Side-chain choices for a minibinder against an ASCH/PUA domain-containing protein

This site on an ASCH/PUA domain-containing protein mixes aromatic and aliphatic side chains with charged ones, so a binder has to cover greasy surface while satisfying polar groups that would otherwise face water. What follows is a ranked series of variants of a 91-residue minibinder. All structures and binding changes are computed predictions, with no confirmation by measurement.

Target: MLNEVVDVDLPVGESANPVGDHSNARGPLEHKVKSWPQFFEANASGAKTFDLRRSTDRDYRVGDYLRMQEFEPKTARYTGRELLVRITYVTSAEFPCALSDNGLNPEFCILGFHLVPTSGT

Starting binder: QKFTREDLNDPEILKKLAKRVLRQLKEMDKRGEVSVLSEEEDGLKIIGVLFKNGSFISFFIYKKELLILVQNPSGDIVAIIVIPDFSLNDQ

Backbone model:
């Protein structure tokens, strides 16, 4: 069980490296983000579980939530649909893929996430 | 057309490969073999490709930098590739 979380770190609460730390000491936050209709559908189906988001104005951490609000750019209106995902992975320019020597643009981070079941509320 | 791991470390080879792959994916979309999604906002262009098996590939283009995320059907990222000096209009 712990090994699934520690692919990036070992027991995160005890020897945590701030980057890649899966613990969330401040408690989970919810980030509201726009999602364009085509990508909203891909997220809602569970087919798309990673995203690139600008990180200069947001402090994304593992355990936080994204509330994706479907936004139609052609009309500049929210459609009223939303979905909730939980952030399971955060990376930055310091943790590039092994298949490339080039680093991630420091303005962005890669977020991995899973759908939160809509267990009725 | 075989490519080695060493070829994937060469930015010029990566650019040519990425352009070829993207062109092929757009042709596959025309044939209904994949679904290509696109959006652009604030200088960030995003192209998403959904495969019938559940794989998903994302292409993010910002200030001539291409980021490619490859996701397998299980939802895991299996590749992250950053390609500098990339332009769609360059063929």
């Amino acid at each position: 069980m712990l090994n699934e979380v520690v692919d990036v770190d070992l027991p995160v609460g005890e020897s945590a490296n701030p980057v890649g730390d899966h613990s969330n000491a401040r408690g989970p936050l919810e980030h509201k983000v726009k999602s364009w209709p085509q990508f909203f559908e891909a997220n809602a189906s569970g087919a798309k579980t990673f995203d690139l988001r600008r990180s200069t104005d947001r402090d994304y951490r593992v355990g936080d939530y994204l509330r994706m609000q479907e936004f139609e750019p052609k009309t500049a209106r929210y459609t009223g649909r939303e979905l909730l995902v939980r952030i399971t992975y955060v990376t930055s320019a310091e943790f590039p893929c092994a298949l490339s020597d080039n680093g991630l643009n420091p303005e962005f981070c890669i977020l991995g996430f899973h759908l939160v079941p809509t267990s009725g509320t | 057309q075989k490519f080695t791991r060493e070829d994937l470390n060469d930015p010029e080879i990566l650019k040519k490969l990425a352009k070829r792959v993207l062109r092929q994916l757009k042709e596959m979309d025309k044939r209904g073999e994949v679904s290509v999604l696109s959006e652009e906002e604030d200088g960030l262009k995003i192209i998403g490709v959904l495969f019938k098996n559940g794989s998903f590939i994302s292409f993010f283009i910002y200030k001539k930098e291409l980021l490619i995320l490859v996701q397998n059907p299980s939802g895991d990222i299996v590749a992250i590739i950053v390609i500098p000096d990339f332009s769609l209009n360059d063929q």

Every swap is in the binder, and each step is built on and compared with the running best, initially the starting binder.

Step 1 is F60V, in strand 3, where the phenylalanine rests against target L52. With F60V, predicted binding comes out weaker than for the running best. No reliable bound structure emerges, but valine may be too short to reach that leucine. F60 stays.

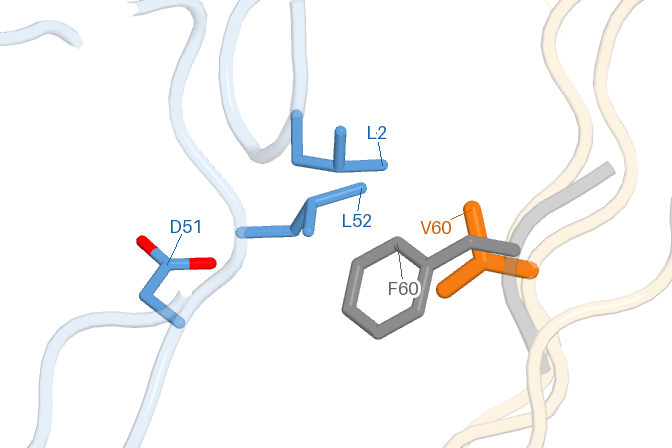
F60V near target L2, D51 and L52, with the old side chain gray, the new one orange and target residues blue. Dashes in these pictures mark polar contacts in a single prediction; some don't hold up in repeat predictions, and the text doesn't count them.

Step 2 is L37F+F60I. Binder L37, in strand 1, lies against target Q38 and F39, while F60 meets target L52. The pair appears detrimental to predicted binding and is dropped. The binder's placement is uncertain. Losing the ring at 60 would fit step 1, though either swap could be responsible.

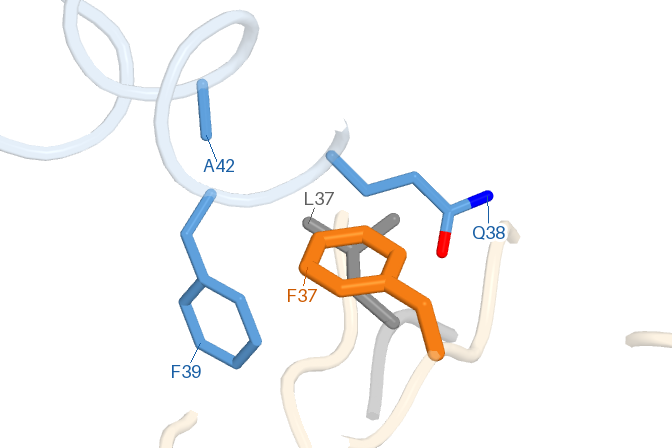
L37F beside target Q38, F39 and A42.

Step 3 is E39Q, in strand 1, where the glutamate lies against target W36 and F39. After E39Q, the binder is predicted to bind tighter, and this becomes the running best. Glutamine touches the same rings, and binder I80 picks up target L99. My reading is that a neutral amide costs less than a carboxylate to shield from water against aromatic surface.

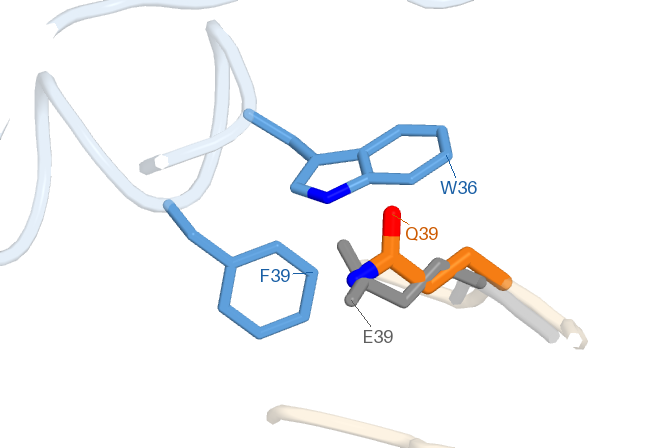
E39Q with target W36 and F39, the old binder overlaid on the new pose.

Step 4 is F56A+Q71E. Binder F56, in strand 3, leans on target K48. Binder Q71, in strand 4, touches target K48 and F50 and hydrogen-bonds to the T49 side chain and the A47 and T49 backbone. Note on this pair: predicted binding goes down sharply, so neither is kept. There is no trustworthy complex to inspect. Alanine removes a ring, and glutamate cannot donate hydrogen bonds as glutamine does, so both are plausible causes.

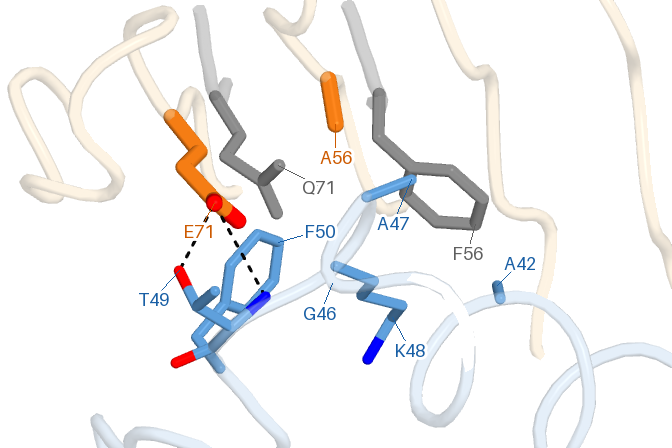
F56A+Q71E among target A42, G46, A47, K48, T49 and F50.

Step 5 is L37F+P84Q. Binder L37 sits on target Q38 and F39, while P84, in strand 5, has no lasting target contact. The way I see it, the pair is a predicted gain for binding, and both swaps carry forward. F37 keeps the leucine's partners, Q84 finds no steady partner, and binder L44 loses target F108. A larger ring covering the target helix could explain the gain, but P84Q may contribute. F60I now looks the likelier culprit in step 2.

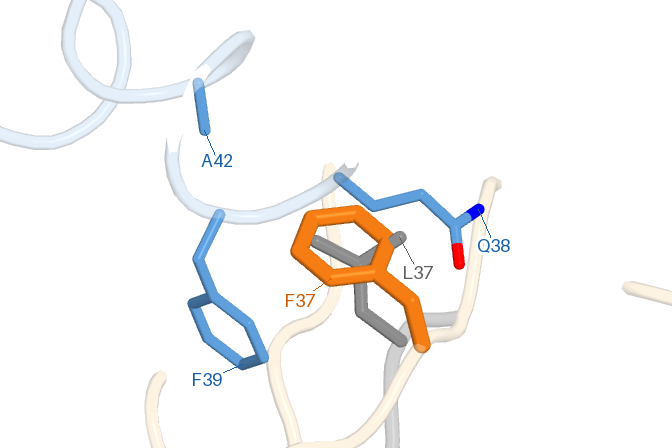
L37F against target Q38, F39 and A42.

Step 6 is D42F+I80V. Binder D42, in a loop, hydrogen-bonds through its backbone to target R54, and I80, in strand 5, contacts target L99 and I110. The resulting binder is modelled as far looser than the running best and is set aside. F42 only grazes target R54, and V80 keeps L99 but loses I110. Either loss could matter, and together they apparently outweigh new contacts from binder L44 to target F108, binder Y62 to target N105, and a salt bridge from binder K63 to target E107.

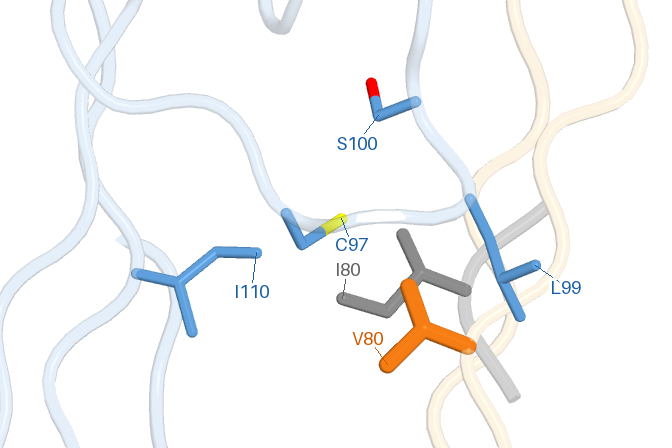
I80V near target C97, L99, S100 and I110.

Step 7 is F37V, replacing the ring that lies on target Q38 and F39. With F37V, computed binding comes out much weaker, so F37 stays. The variant has no dependable docked arrangement. I infer that a short, beta-branched side chain cannot span the gap to the target helix as leucine and phenylalanine do.

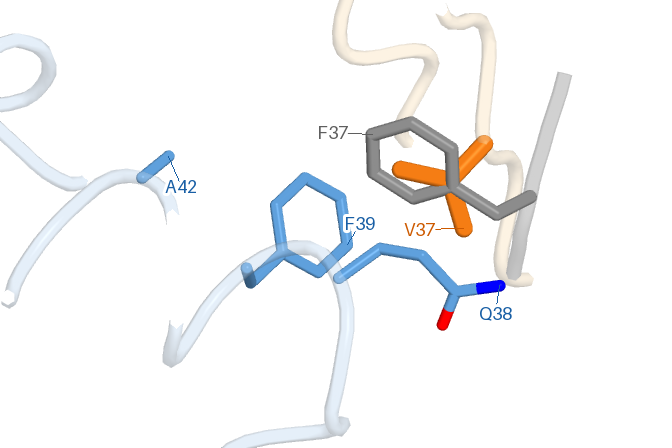
F37V facing target Q38, F39 and A42.

Step 8 is F56L+Y62H, both in strand 3. Binder F56 touches target A42 and K48, while Y62 lies against target E107 and F108 and hydrogen-bonds to E107. The pair appears strongly detrimental to predicted binding and is discarded. The new contacts cannot be read with confidence. Both side chains shrink, which may loosen packing, but their effects cannot be separated.

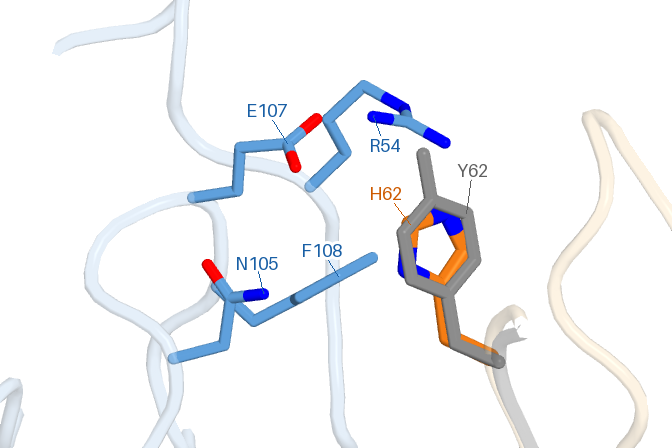
Y62H with target R54, N105, E107 and F108.

Step 9 is I46E, in strand 2, where the isoleucine touches target F39. After I46E, the binder is expected to bind far tighter, and it becomes the running best. Glutamate still touches F39 and adds a salt bridge to target K48, which probably outweighs the like charge of nearby target D51. Binder E40, L44 and F56 also gain contacts with target W36, F108 and F50, respectively. Hydrogen bonds from binder Q71 to target A47 and from binder G75 to target T49 disappear. A hydrophobic contact beside a lysine can evidently suit a side chain with a short carbon stem and an acidic tip.

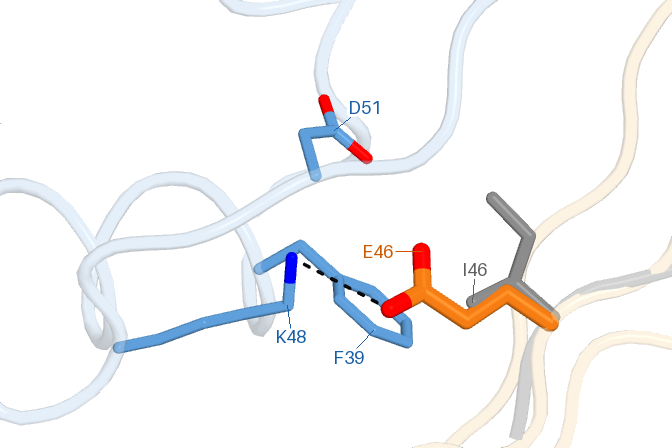
I46E with target F39, K48 and D51.

Step 10 is L17K+L69F. Binder L17, in helix 2, just brushes target M1, and L69, in strand 4, sits against target F50 and I110. Note on these swaps: computed binding goes down, and the running best stands. K17 has no stable contact, and F69 keeps the leucine's partners. Binder F56 loses target F50 and binder E65 loses its hydrogen bond to target N105, although the G75 bond returns. Crowding by the new ring is plausible, but the lysine cannot be ruled out.

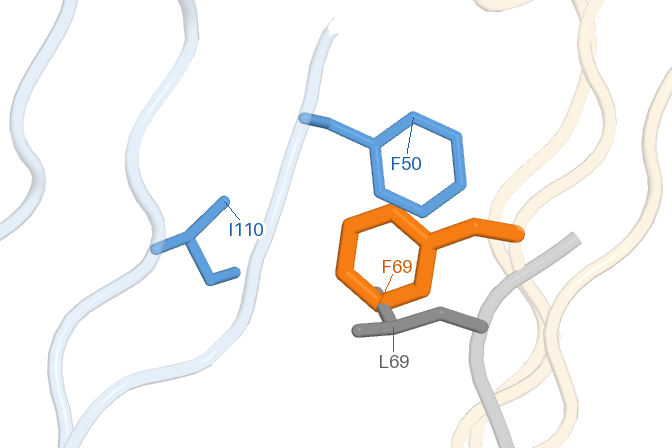
L69F beside target F50 and I110.

Step 11 is F56W, at a ring that now contacts target A42, K48 and F50. As I read the prediction, F56W is a non-event for binding, so F56 stays. Tryptophan keeps those partners and adds target F39, and the hydrogen bonds lost in step 9 return. There seems to be room for a larger ring, but extra contacts need not bring a net benefit.

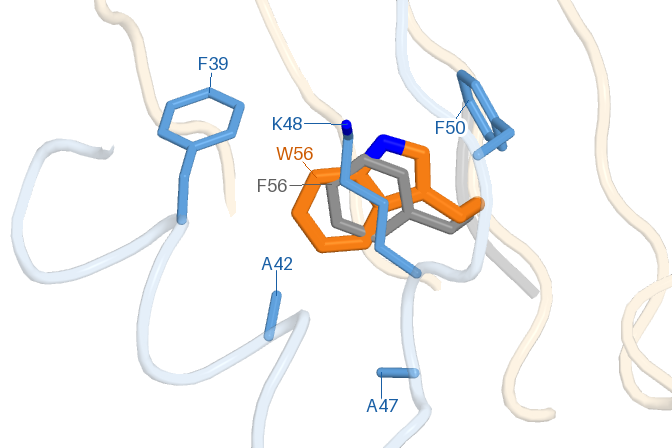
F56W among target F39, A42, A47, K48 and F50.

Step 12 is F37Y, adding a hydroxyl to the ring on target Q38 and F39. The resulting binder is predicted to be about as tight as the running best, which keeps F37. Tyrosine touches the same residues, suggesting that the ring does the work and the hydroxyl is simply tolerated.

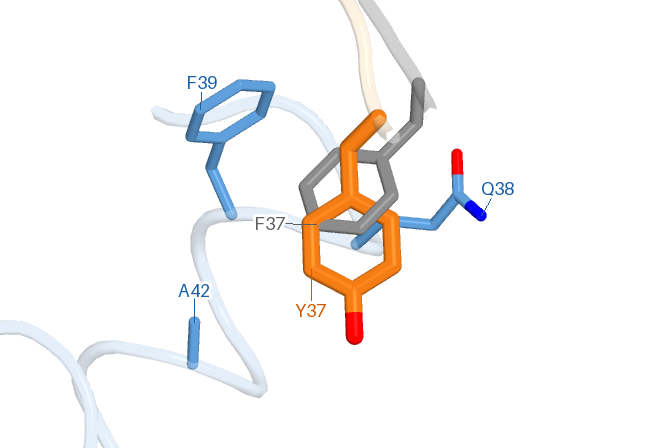
F37Y next to target Q38, F39 and A42.

Step 13 is F56M, putting a flexible chain where the ring meets target A42, K48 and F50. With F56M, modelled binding comes out weaker, and the swap is dropped. Methionine retains only K48. Binder E65 loses its bond to target N105 and binder L67 loses target L52, while binder F60 gains target D51 and the Q71 and G75 bonds return. Taken with the tryptophan result, this suggests that position 56 needs a broad aromatic face.

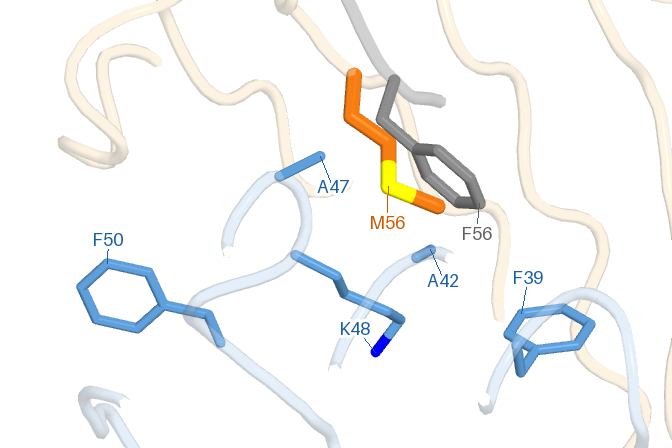
F56M among target F39, A42, A47, K48 and F50.

Step 14 is L8I+L67I. Binder L8, in helix 1, has no regular target partner, and L67, in strand 4, contacts target L52 and I110. The pair appears inconsequential for predicted binding and is not carried forward. I8 stays out of the interface, while I67 keeps target L52 and trades I110 for L104 and F108. Binder D42, Y62 and E65 lose their hydrogen bonds to the target, so the new packing may offset those losses.

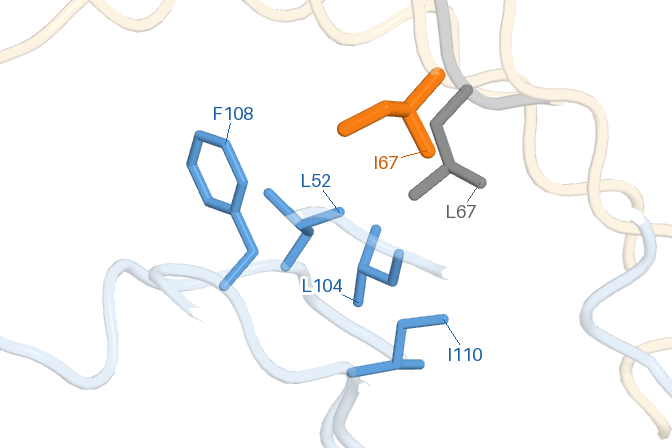
L67I with target L52, L104, F108 and I110.

Step 15 is Q84Y, in strand 5, where the glutamine only skims target G103. After Q84Y, the binder is expected to bind much as before, and Q84 stays. Tyrosine lies against target N102 and hydrogen-bonds to the backbone of N102 and G103. Such bonds to a loop may merely replace bonds to water.

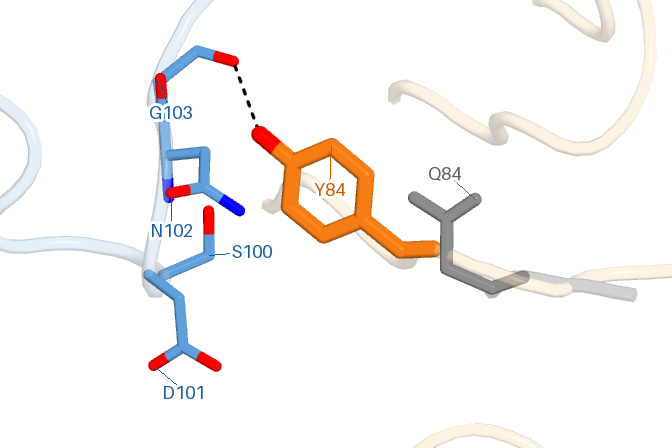
Q84Y near target S100, D101, N102 and G103.

Step 16 is L17F, at the helix 2 leucine in marginal contact with target M1. Note on L17F: predicted binding stays put, as does the running best. Phenylalanine makes no persistent target contact, which probably explains the lack of effect.

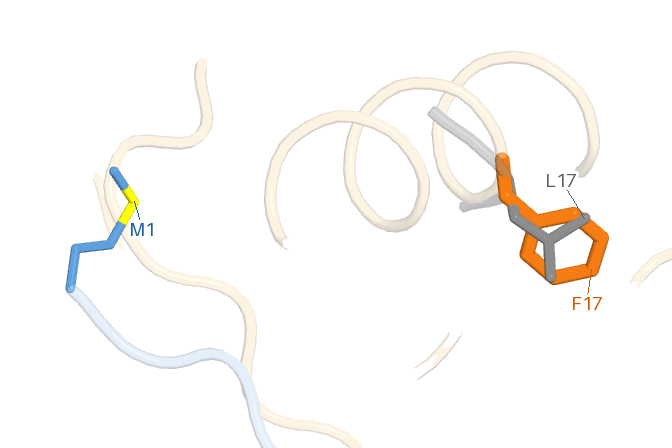
L17F and target M1.

The best design overall carries L37F+E39Q+I46E+P84Q. It is predicted to bind far better than the start, with a confidently modelled interface.

Final binder: QKFTREDLNDPEILKKLAKRVLRQLKEMDKRGEVSVFSQEEDGLKEIGVLFKNGSFISFFIYKKELLILVQNPSGDIVAIIVIQDFSLNDQ

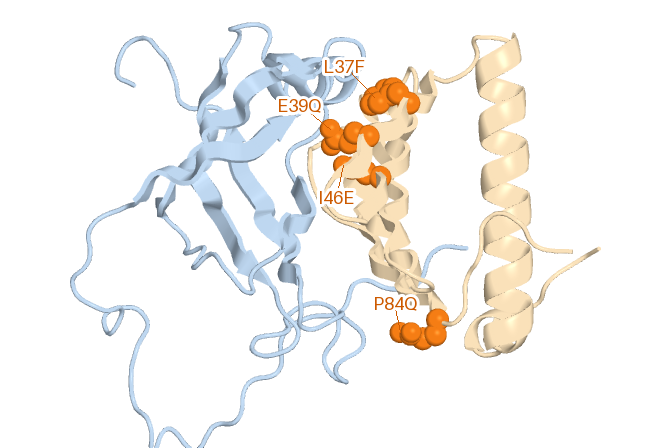
The whole final complex, with the target pale blue, the binder pale orange and side chains that differ from the start as orange spheres.

For this target, the predictions favor a sheet that combines broad hydrophobic coverage with well-placed polar groups. Around target W36, Q38 and F39, they favor phenylalanine or tyrosine at binder position 37 and neutral glutamine over glutamate at 39. Glutamate at binder 46, within reach of target K48, gives the largest predicted gain. Binder 56 does best with an aromatic ring across target A42, K48 and F50, and binder 60 with phenylalanine against target F50 and L52.

I would also keep binder D42, Y62 and Q71 for their hydrogen bonds, and L69 and I80 for aliphatic packing around target I110, although that evidence comes only from paired swaps. The predictions argue against valine at binder 37 or 60 and methionine at 56. They give no reason to enlarge rings that already fit, or to add aromatic bulk at peripheral binder positions 17 and 84.